Designing an antibody Fv against a DUF6514 family protein

The chemical problem at this site is to cover exposed hydrophobic side chains while satisfying the charged and polar groups scattered among them. The target is a DUF6514 family protein from Fournierella sp., possibly a single domain of it. All structures and binding effects here are computed, and none is measured.

Target sequence: MTAAVNEAPKAKHTFQYLPLAQVTRARGSKKFYPTYGLQVIADGFELFRLNDVTMDMVMMVRMANMCNEGNLEPCHLYEVIDNFFGGE

Starting Fv: VH: QVQLVQSGAEVKKPGSSVKVSCKASGYTLTHNDFHWVRQAPGQGLEWMGWINLNDGNTQYNEKFKGRVTITADKSTSTAYMELSSLRSEDTAVYYCAREFHTLHYWGQGTTVTVSS VL: DIQMTQSPSSLSASVGDRVTITCKASQNISENLAWYQQKPGKAPKSLISSDFLLHSGVPSRFSGSGSGTDFTLTISSLQPEDFATYFCQQNDDYTVTFGQGTKVEIK

Predicted complex (target, then binder):
């Protein structure tokens, strides 16, 4: 399976980023914790999900809104995450 | 930005111990697994273990079991790796790394030289 | 423990060549494999995550593929700055294992 984030040559896609409430656990842990992932949608269809991004609902919603307002192309998602969380 | 800053280089004698620190800053991510990875001169990457800062859970590479202890201070966002009973084969660069889906953030590395 | 075997251990290629590096797991790891680039004297850099997304600032000539036990890193048009050692890495619930590395030399 190849990376899902290559640009289409001539079509402009509409991307949506939706926060997902999740319950997960760290590797090897028996303790579950609530967290938030991100659902990435292209033209009304789910492209992929990014699990366990942050436990902070307010920060997740702010990031998702920024991605939606800018129609972020998914290939730049980690750049946005790094800037958003790394620049605090 | 997320930054990992490690303690400075160390020169040690065989049979002694070394403790390397790794301080994280700028993080708001859920992933609190700190990994320690070493690299001997001219060699590949060798995973030593991880600690989760939230619950103190650890896992070690069995090769180092009994000689490595990974600890953390959640209040300072600092992880520590102590390797005891040092041998010349332990001469390496020791990296800390923070997991976010992958080993996403890396410290600058700490050179430990073990010589008589 | 899961063993990770990279092929080749080293290669030489010209600027503009398509380069492929393979990584085989000793057991099924689904898509839980990452790729790293390391230049001499530097810490490794995350290149491709287990969801096949590129790390920040990684050029689009890099791509990952595979599932199960067989994985490939591809550089579609090799550039002079791509000479480095490349590592694959798997995760399971308990341990991390790196491949032994593949050194890519230009020319």
């Amino acid at each position: 399976m190849t990376a899902a984030v290559n640009e289409a040559p001539k079509a402009k896609h509409t991307f949506q980023y939706l926060p997902l409430a999740q319950v997960t656990r760290a590797r090897g842990s028996k303790k579950f914790y609530p967290t938030y992932g991100l659902q990435v949608i292209a033209d009304g269809f789910e492209l992929f999900r990014l699990n366990d991004v942050t436990m902070d609902m307010v920060m997740m919603v702010r990031m998702a809104n920024m991605c939606n307002e800018g129609n972020l192309e998914p290939c730049h998602l980690y750049e946005v995450i790094d800037n958003f969380f790394g620049g605090e | 930005q997320v930054q990992l800053v490690q303690s400075g280089a160390e020169v040690k004698k065989p049979g002694s111990s070394v403790k390397v620190s790794c301080k994280a800053s700028g993080y708001t991510l859920t992933h609190n697994d700190f990994h320690w990875v070493r690299q001997a001169p001219g060699q590949g990457l060798e995973w030593m273990g991880w600690i989760n800062l939230n619950d103190g859970n650890t896992q070690y590479n069995e090769k180092f079991k009994g000689r490595v202890t990974i600890t953390a201070d959640k209040s300072t966002s600092t992880a520590y790796m102590e390797l005891s009973s040092l041998r010349s084969e332990d001469t390496a660069v020791y990296y800390c790394a923070r997991e976010f889906h992958t080993l996403h953030y890396w410290g600058q590395g700490t050179t430990v030289t073990v010589s008589s | 423990d899961i063993q990770m075997t990279q092929s080749p251990s080293s290669l030489s290629a010209s600027v503009g060549d398509r380069v492929t590096i393979t990584c085989k797991a000793s057991q099924n790891i689904s898509e839980n494999l990452a790729w790293y680039q390391q230049k001499p004297g530097k810490a490794p850099k995350s290149l491709i995550s287990s969801d096949f997304l590129l790390h920040s600032g990684v050029p689009s000539r890099f791509s990952g593929s595979g599932s199960g036990t067989d994985f490939t890193l591809t550089i579609s048009s090799l550039q002079p700055e791509d000479f480095a050692t490349y590592f694959c890495q798997q995760n399971d619930d308990y341990t991390v294992t790196f491949g032994q590395g593949t050194k890519v030399e230009i020319k």

Residues are numbered sequentially along each chain, without an antibody numbering scheme. Each trial mutates the template, meaning the best design so far, and is compared with it.

Trial 1 combines heavy-chain H101→K and H104→F with light-chain S49→D and D92→W. Both histidines hydrogen-bond to the target, H101 to Y78 and the N51 backbone, and H104 to D82. S49 rests against target Y78, and D92 grazes R27. The variant ranks far worse, with no reliable pose. Disrupting the polar contacts around Y78 may be responsible.

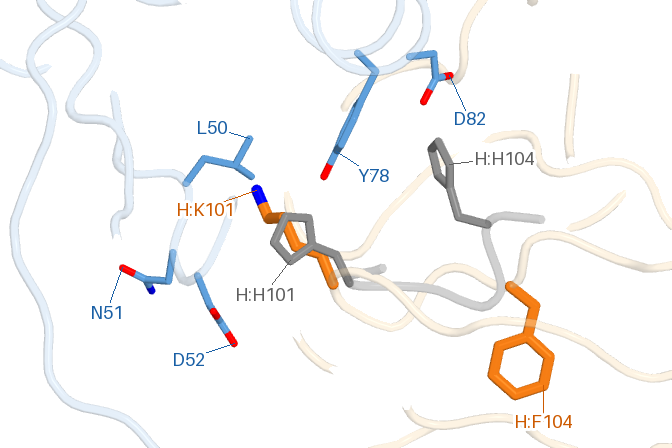
Heavy-chain H101→K and H104→F overlaid on the template pose near target L50, Y78 and D82, with old side chains gray, new ones orange and target residues blue. Dashes in these pictures mark polar contacts in a single prediction; some don't hold up in repeat predictions, and the text doesn't count them.

Trial 2 makes heavy-chain Y105→S and light-chain E31→M, L53→S and S56→G. Y105 and S56 hydrogen-bond to target D82, L53 lies against V5, F48 and Y78, and E31 has no lasting contact. The calculation strongly disfavors the set and cannot place it confidently. The smaller side chains plausibly give up both hydrogen bonds and hydrophobic cover.

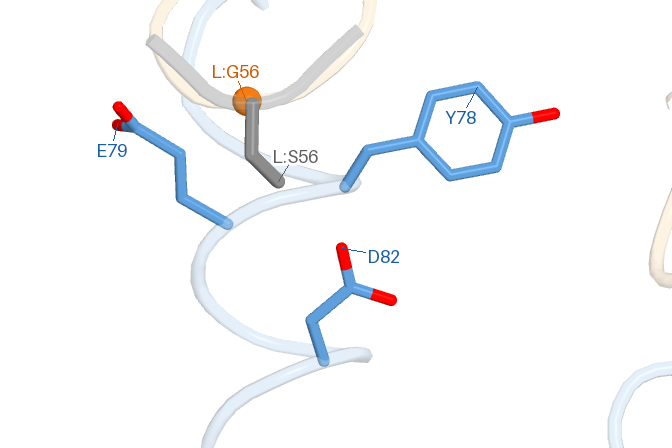
Light-chain S56→G overlaid on the template pose near target Y78, E79 and D82.

In trial 3, heavy-chain G26→L, D55→R and H101→M join light-chain L54→Y. D55 hydrogen-bonds to target S29 and H101 to N51 and Y78, while G26 skims F85 and L54 skims Y78. Binding is predicted to weaken greatly, and the pose is uncertain. Methionine cannot reproduce histidine's hydrogen bonds, though any of the mutations could contribute.

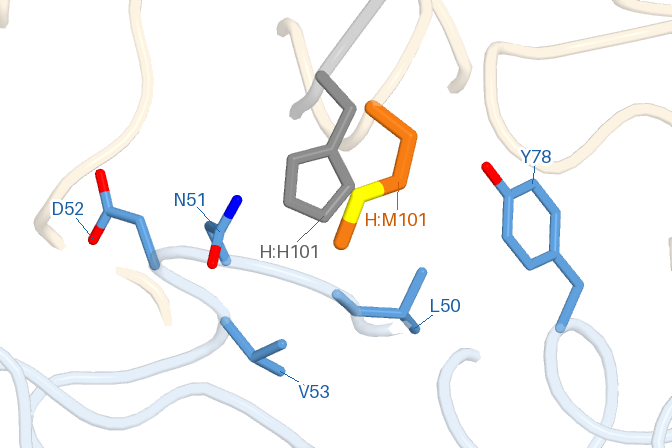
Heavy-chain H101→M near target L50, N51 and Y78.

Trial 4 changes neighbors in CDR-H3, heavy-chain F100→Y and H101→N. F100 nestles among target V53, Y78 and I81, beside the hydrogen bonds of H101. The pair ranks much worse and yields no trustworthy pose. A hydroxyl may be costly in the hydrophobic patch around F100.

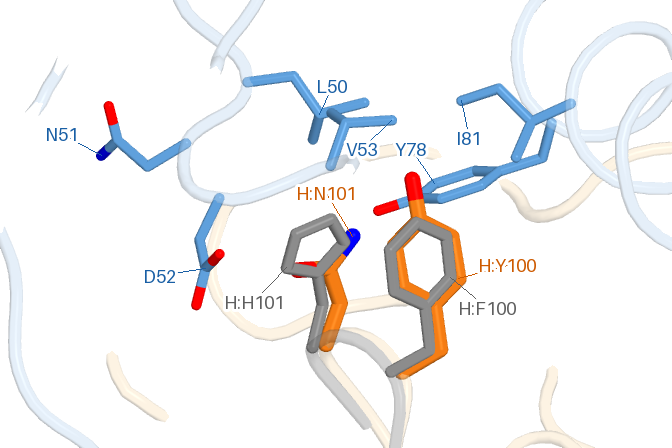
Heavy-chain F100→Y and H101→N overlaid on the template pose near target V53, Y78 and I81.

Trial 5 pairs heavy-chain Y105→L, at a hydrogen-bond partner of target D82, with light-chain L54→Y, at a residue just brushing Y78. It is disfavored by the calculation. No dependable pose shows whether the lost hydroxyl or the added ring matters more.

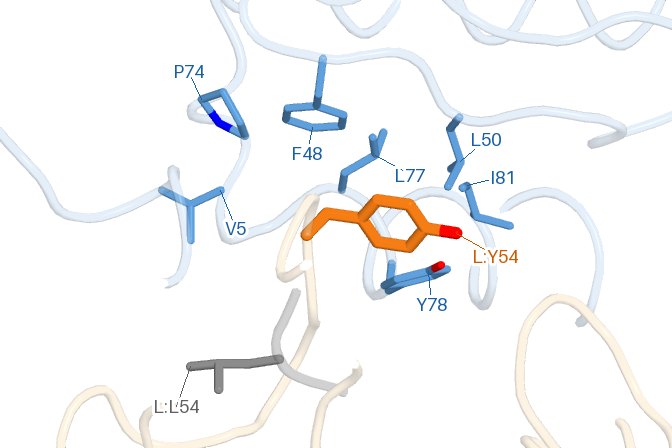
Light-chain L54→Y overlaid on the template pose near target F48, L77 and Y78.

Trial 6 again takes heavy-chain Y105→L, now with light-chain H55→Q, where the histidine only grazes target D82. The pair is predicted to stabilize the complex and becomes the template. Q55 settles against target Y78, while L105 makes no stable contact. Heavy-chain D33 gains a salt bridge to target R27, and heavy-chain H104 lets go of Y78 and D82. Since Y105→L is shared with trial 5, the light-chain mutation appears to decide between them.

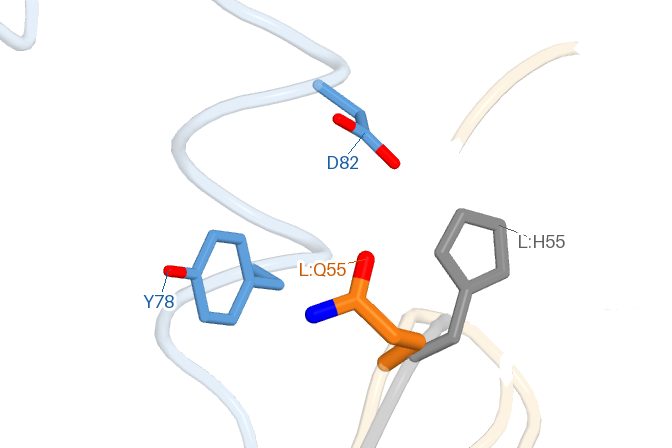
Light-chain H55→Q near target Y78 and D82.

Trial 7 introduces heavy-chain H31→T and N52→Y with light-chain S56→F and Y94→H. H31 and N52 lightly touch target D52 and A26, respectively. S56 hydrogen-bonds to D82, and Y94 lies against R27. The result ranks far worse, without a credible pose. Phenylalanine may be a poor neighbor for the acidic target residues E79 and D82.

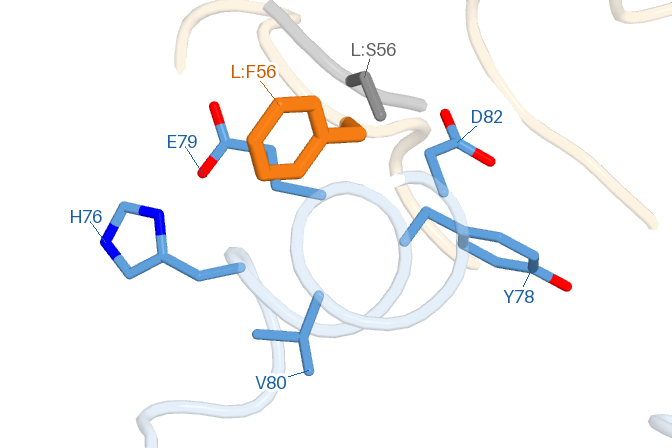
Light-chain S56→F overlaid on the template pose near target E79 and D82.

Trial 8 alters CDR-H2 with heavy-chain N54→G and D55→N. N54 makes no regular contact, and D55 hydrogen-bonds to target S29. A large weakening of binding is predicted, and the pose is unresolved. Asparagine can still hydrogen-bond, so the contacts do not explain this well.

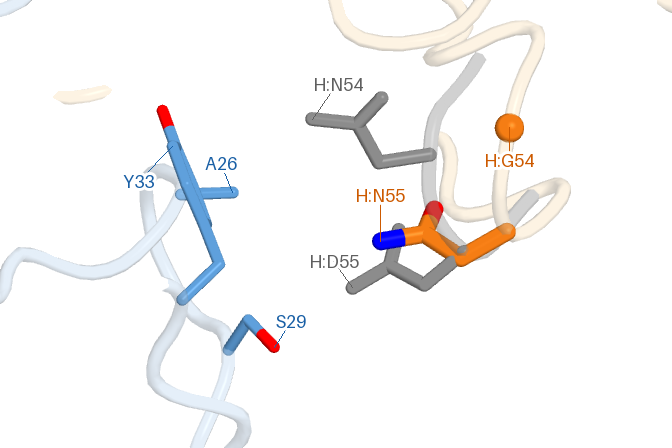
Heavy-chain N54→G and D55→N overlaid on the template pose near target A26, S29 and Y33.

Trial 9 makes heavy-chain H31→Y, at the fringe of target D52, and H104→K, which now has no consistent contact. The calculation heavily disfavors the pair and finds no convincing pose. Such sparse contacts leave the cause unclear.

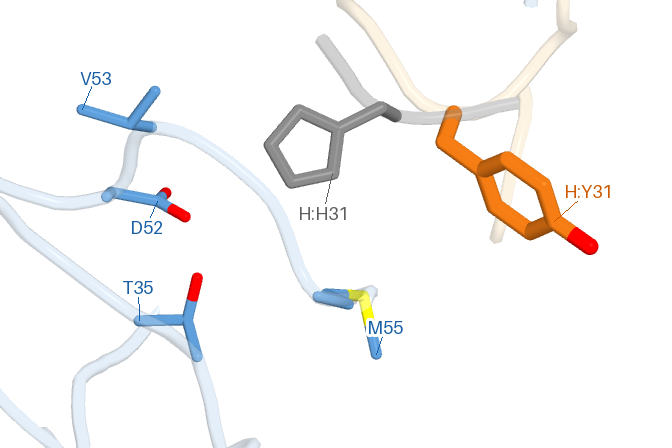
Heavy-chain H31→Y overlaid on the template pose near target T35, D52 and M55.

Trial 10 combines heavy-chain N54→P, at a residue without steady contact, and light-chain L54→Y, which skims target C75 and Y78. It ranks much worse, with an uncertain pose. Proline may strain CDR-H2. Light-chain L54→Y has also been in three disfavored variants, although never alone.

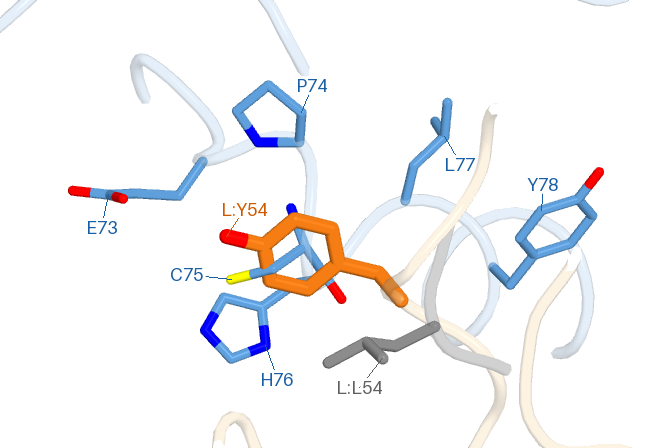
Light-chain L54→Y overlaid on the template pose near target C75 and Y78.

Trial 11 brings heavy-chain Y27→W and F100→V together with light-chain D51→Y and L53→F. Y27 rests on target G86, and F100 on V53, Y78 and I81. L53 contacts F48 and Y78, which D51 only brushes. The set is predicted to destabilize the complex severely and has no reliable pose. Valine may underfill the F100 site while the larger rings crowd their surroundings.

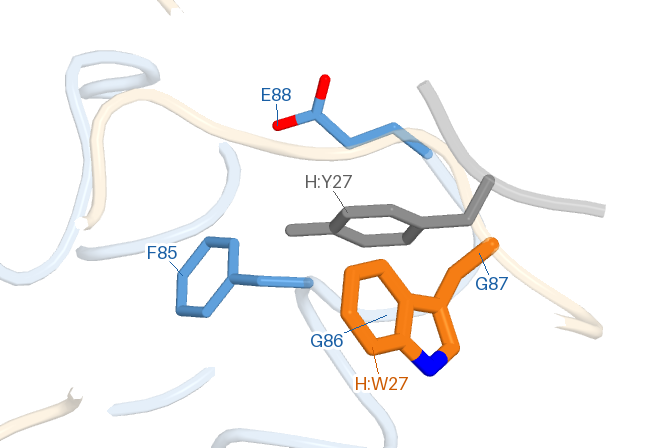
Heavy-chain Y27→W near target F85, G86 and E88.

Trial 12 makes heavy-chain G26→Q, T28→Y and H101→A, plus light-chain Q55→M. G26 and T28 graze target G86 and E88, respectively. H101 and Q55 both lean on Y78, and H101 also hydrogen-bonds to it. The variant ranks far worse and cannot be placed with confidence. Alanine's inability to make that bond is one plausible cause.

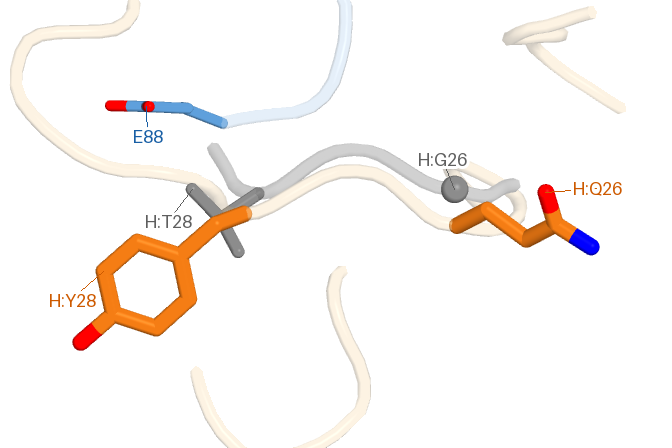
Heavy-chain G26→Q and T28→Y overlaid on the template pose near target E88.

Trial 13 combines heavy-chain D33→Y, H104→R and L105→Y with light-chain Y94→E. D33 forms a salt bridge with target R27, Y94 lies against that arginine, and H104 and L105 have no lasting contacts. The calculation favors this set, and it becomes the template. Heavy-chain Y33 covers target A26 and R27 and hydrogen-bonds to the R27 backbone, while light-chain E94 meets G28. Heavy-chain R104 lies on target Y78 and forms a salt bridge with D82, to which the restored Y105 hydrogen-bonds. Better pairing at both the loop and the helix probably helps, but no mutation can be credited separately.

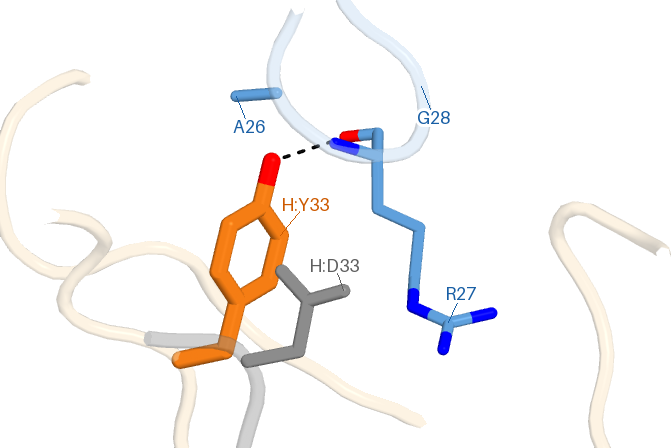
Heavy-chain D33→Y near target A26, R27 and G28.

Trial 14 makes heavy-chain F34→I and H101→N with light-chain E31→F and F52→A. Only H101 holds steady contacts, with target L50, Y78 and the N51 and D52 backbone. Binding is predicted to strengthen, and all four mutations carry forward. N101 keeps just the Y78 hydrogen bond, and the other three still make no stable contact. The pose shifts, so that heavy-chain Y27 hydrogen-bonds to target D82 and heavy-chain L29 moves from F85 to V53. The gain may come from this reseating. Asparagine's acceptability here points toward F100→Y as the problem in trial 4, though the template differs.

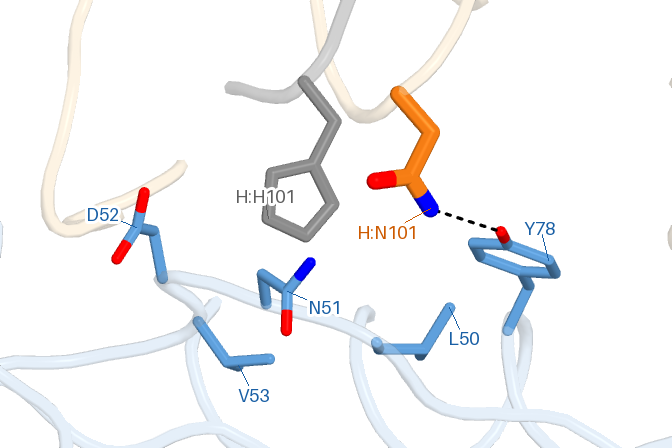
Heavy-chain H101→N near target L50, N51 and Y78.

Trial 15 tries heavy-chain T30→I and R104→L with light-chain Q55→T and S56→I. T30 hydrogen-bonds to target T35 and the V53 to M55 backbone, R104 lies on Y78, and the light-chain pair lightly touches C75. The set ranks far worse. In a shifted pose, I30, L104 and I56 all make nonpolar contacts, but the T30 hydrogen bonds vanish, as does the one from heavy-chain N101 to target Y78. Extra hydrophobic contact apparently cannot repay these losses.

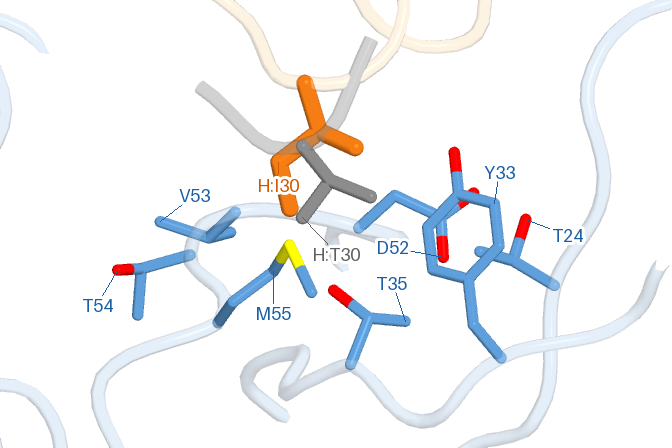
Heavy-chain T30→I near target T35, V53, T54 and M55.

Trial 16 makes heavy-chain W50→L and T102→G. W50 lies against target R27, and T102 has no regular contact. The pair is predicted to destabilize the complex substantially. L50 still touches R27 and the light chain gains polar contacts, but heavy-chain Y27 and T30 lose hydrogen bonds to target D82 and M55, respectively. Leucine may support the arginine less well than an aromatic face, or glycine may loosen CDR-H3.

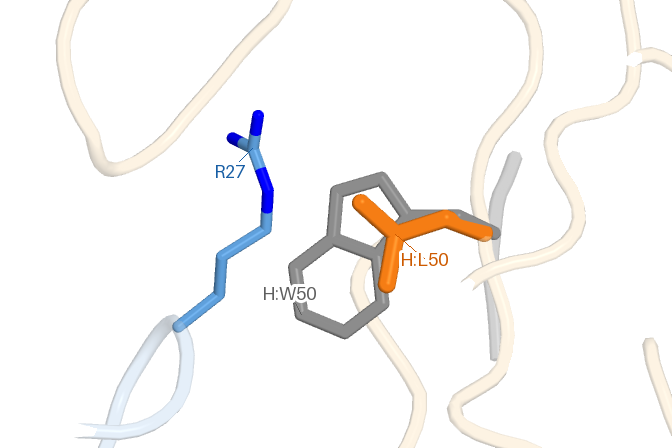
Heavy-chain W50→L near target R27.

Trial 17 combines heavy-chain T30→V with light-chain S30→G, D51→G and Q55→H. T30 holds its hydrogen-bond network, Q55 grazes target C75, and the other two lack steady contacts. The variant ranks worse. V30 still contacts target D52, T54 and M55 but makes no hydrogen bonds, and heavy-chain Y27 and F100 each lose a contact. Valine has nearly threonine's shape, so this and trial 15 suggest that the hydroxyl matters, though neither isolates it.

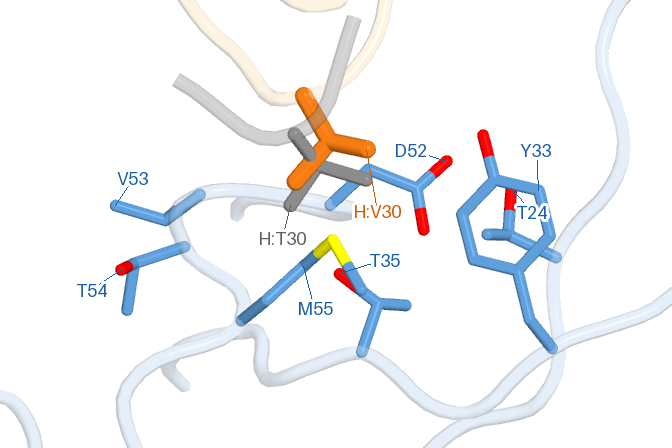
Heavy-chain T30→V near target T35, D52, T54 and M55.

The best design comes from trial 14 and ranks far better than the start, with moderate confidence in its predicted interface. It carries heavy-chain D33→Y, F34→I, H101→N and H104→R, and light-chain E31→F, F52→A, H55→Q and Y94→E.

Final Fv: VH: QVQLVQSGAEVKKPGSSVKVSCKASGYTLTHNYIHWVRQAPGQGLEWMGWINLNDGNTQYNEKFKGRVTITADKSTSTAYMELSSLRSEDTAVYYCAREFNTLRYWGQGTTVTVSS VL: DIQMTQSPSSLSASVGDRVTITCKASQNISFNLAWYQQKPGKAPKSLISSDALLQSGVPSRFSGSGSGTDFTLTISSLQPEDFATYFCQQNDDETVTFGQGTKVEIK

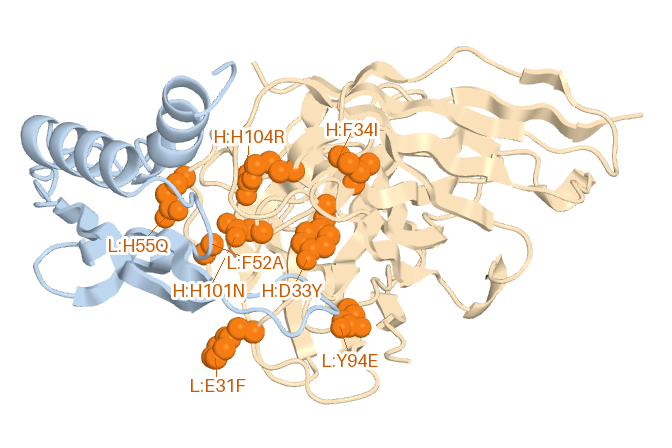
The final complex, with the target pale blue, the Fv pale orange and side chains that differ from the start as orange spheres.

The predictions favor an interface carried by the heavy chain. On the target helix, they favor phenylalanine at heavy-chain 100 against V53, Y78 and I81, a hydrogen-bonding residue such as asparagine at 101 and arginine at 104 for Y78, and tyrosines at 27 and 105 for D82. Target T35 and the V53 to M55 backbone suit the small hydroxyl-bearing side chain of heavy-chain T30. Target R27 suits the aromatic faces of heavy-chain Y33 and W50, with E99 supplying the countercharge.

Mostly on the evidence of combined mutations, the predictions argue against nonpolar replacements at heavy-chain 30 and 101, changes to heavy-chain F100 or the N54 and D55 pair, and tyrosine at light-chain 54. Overall, they favor hydrophobic cover that keeps the neighboring hydrogen bonds intact.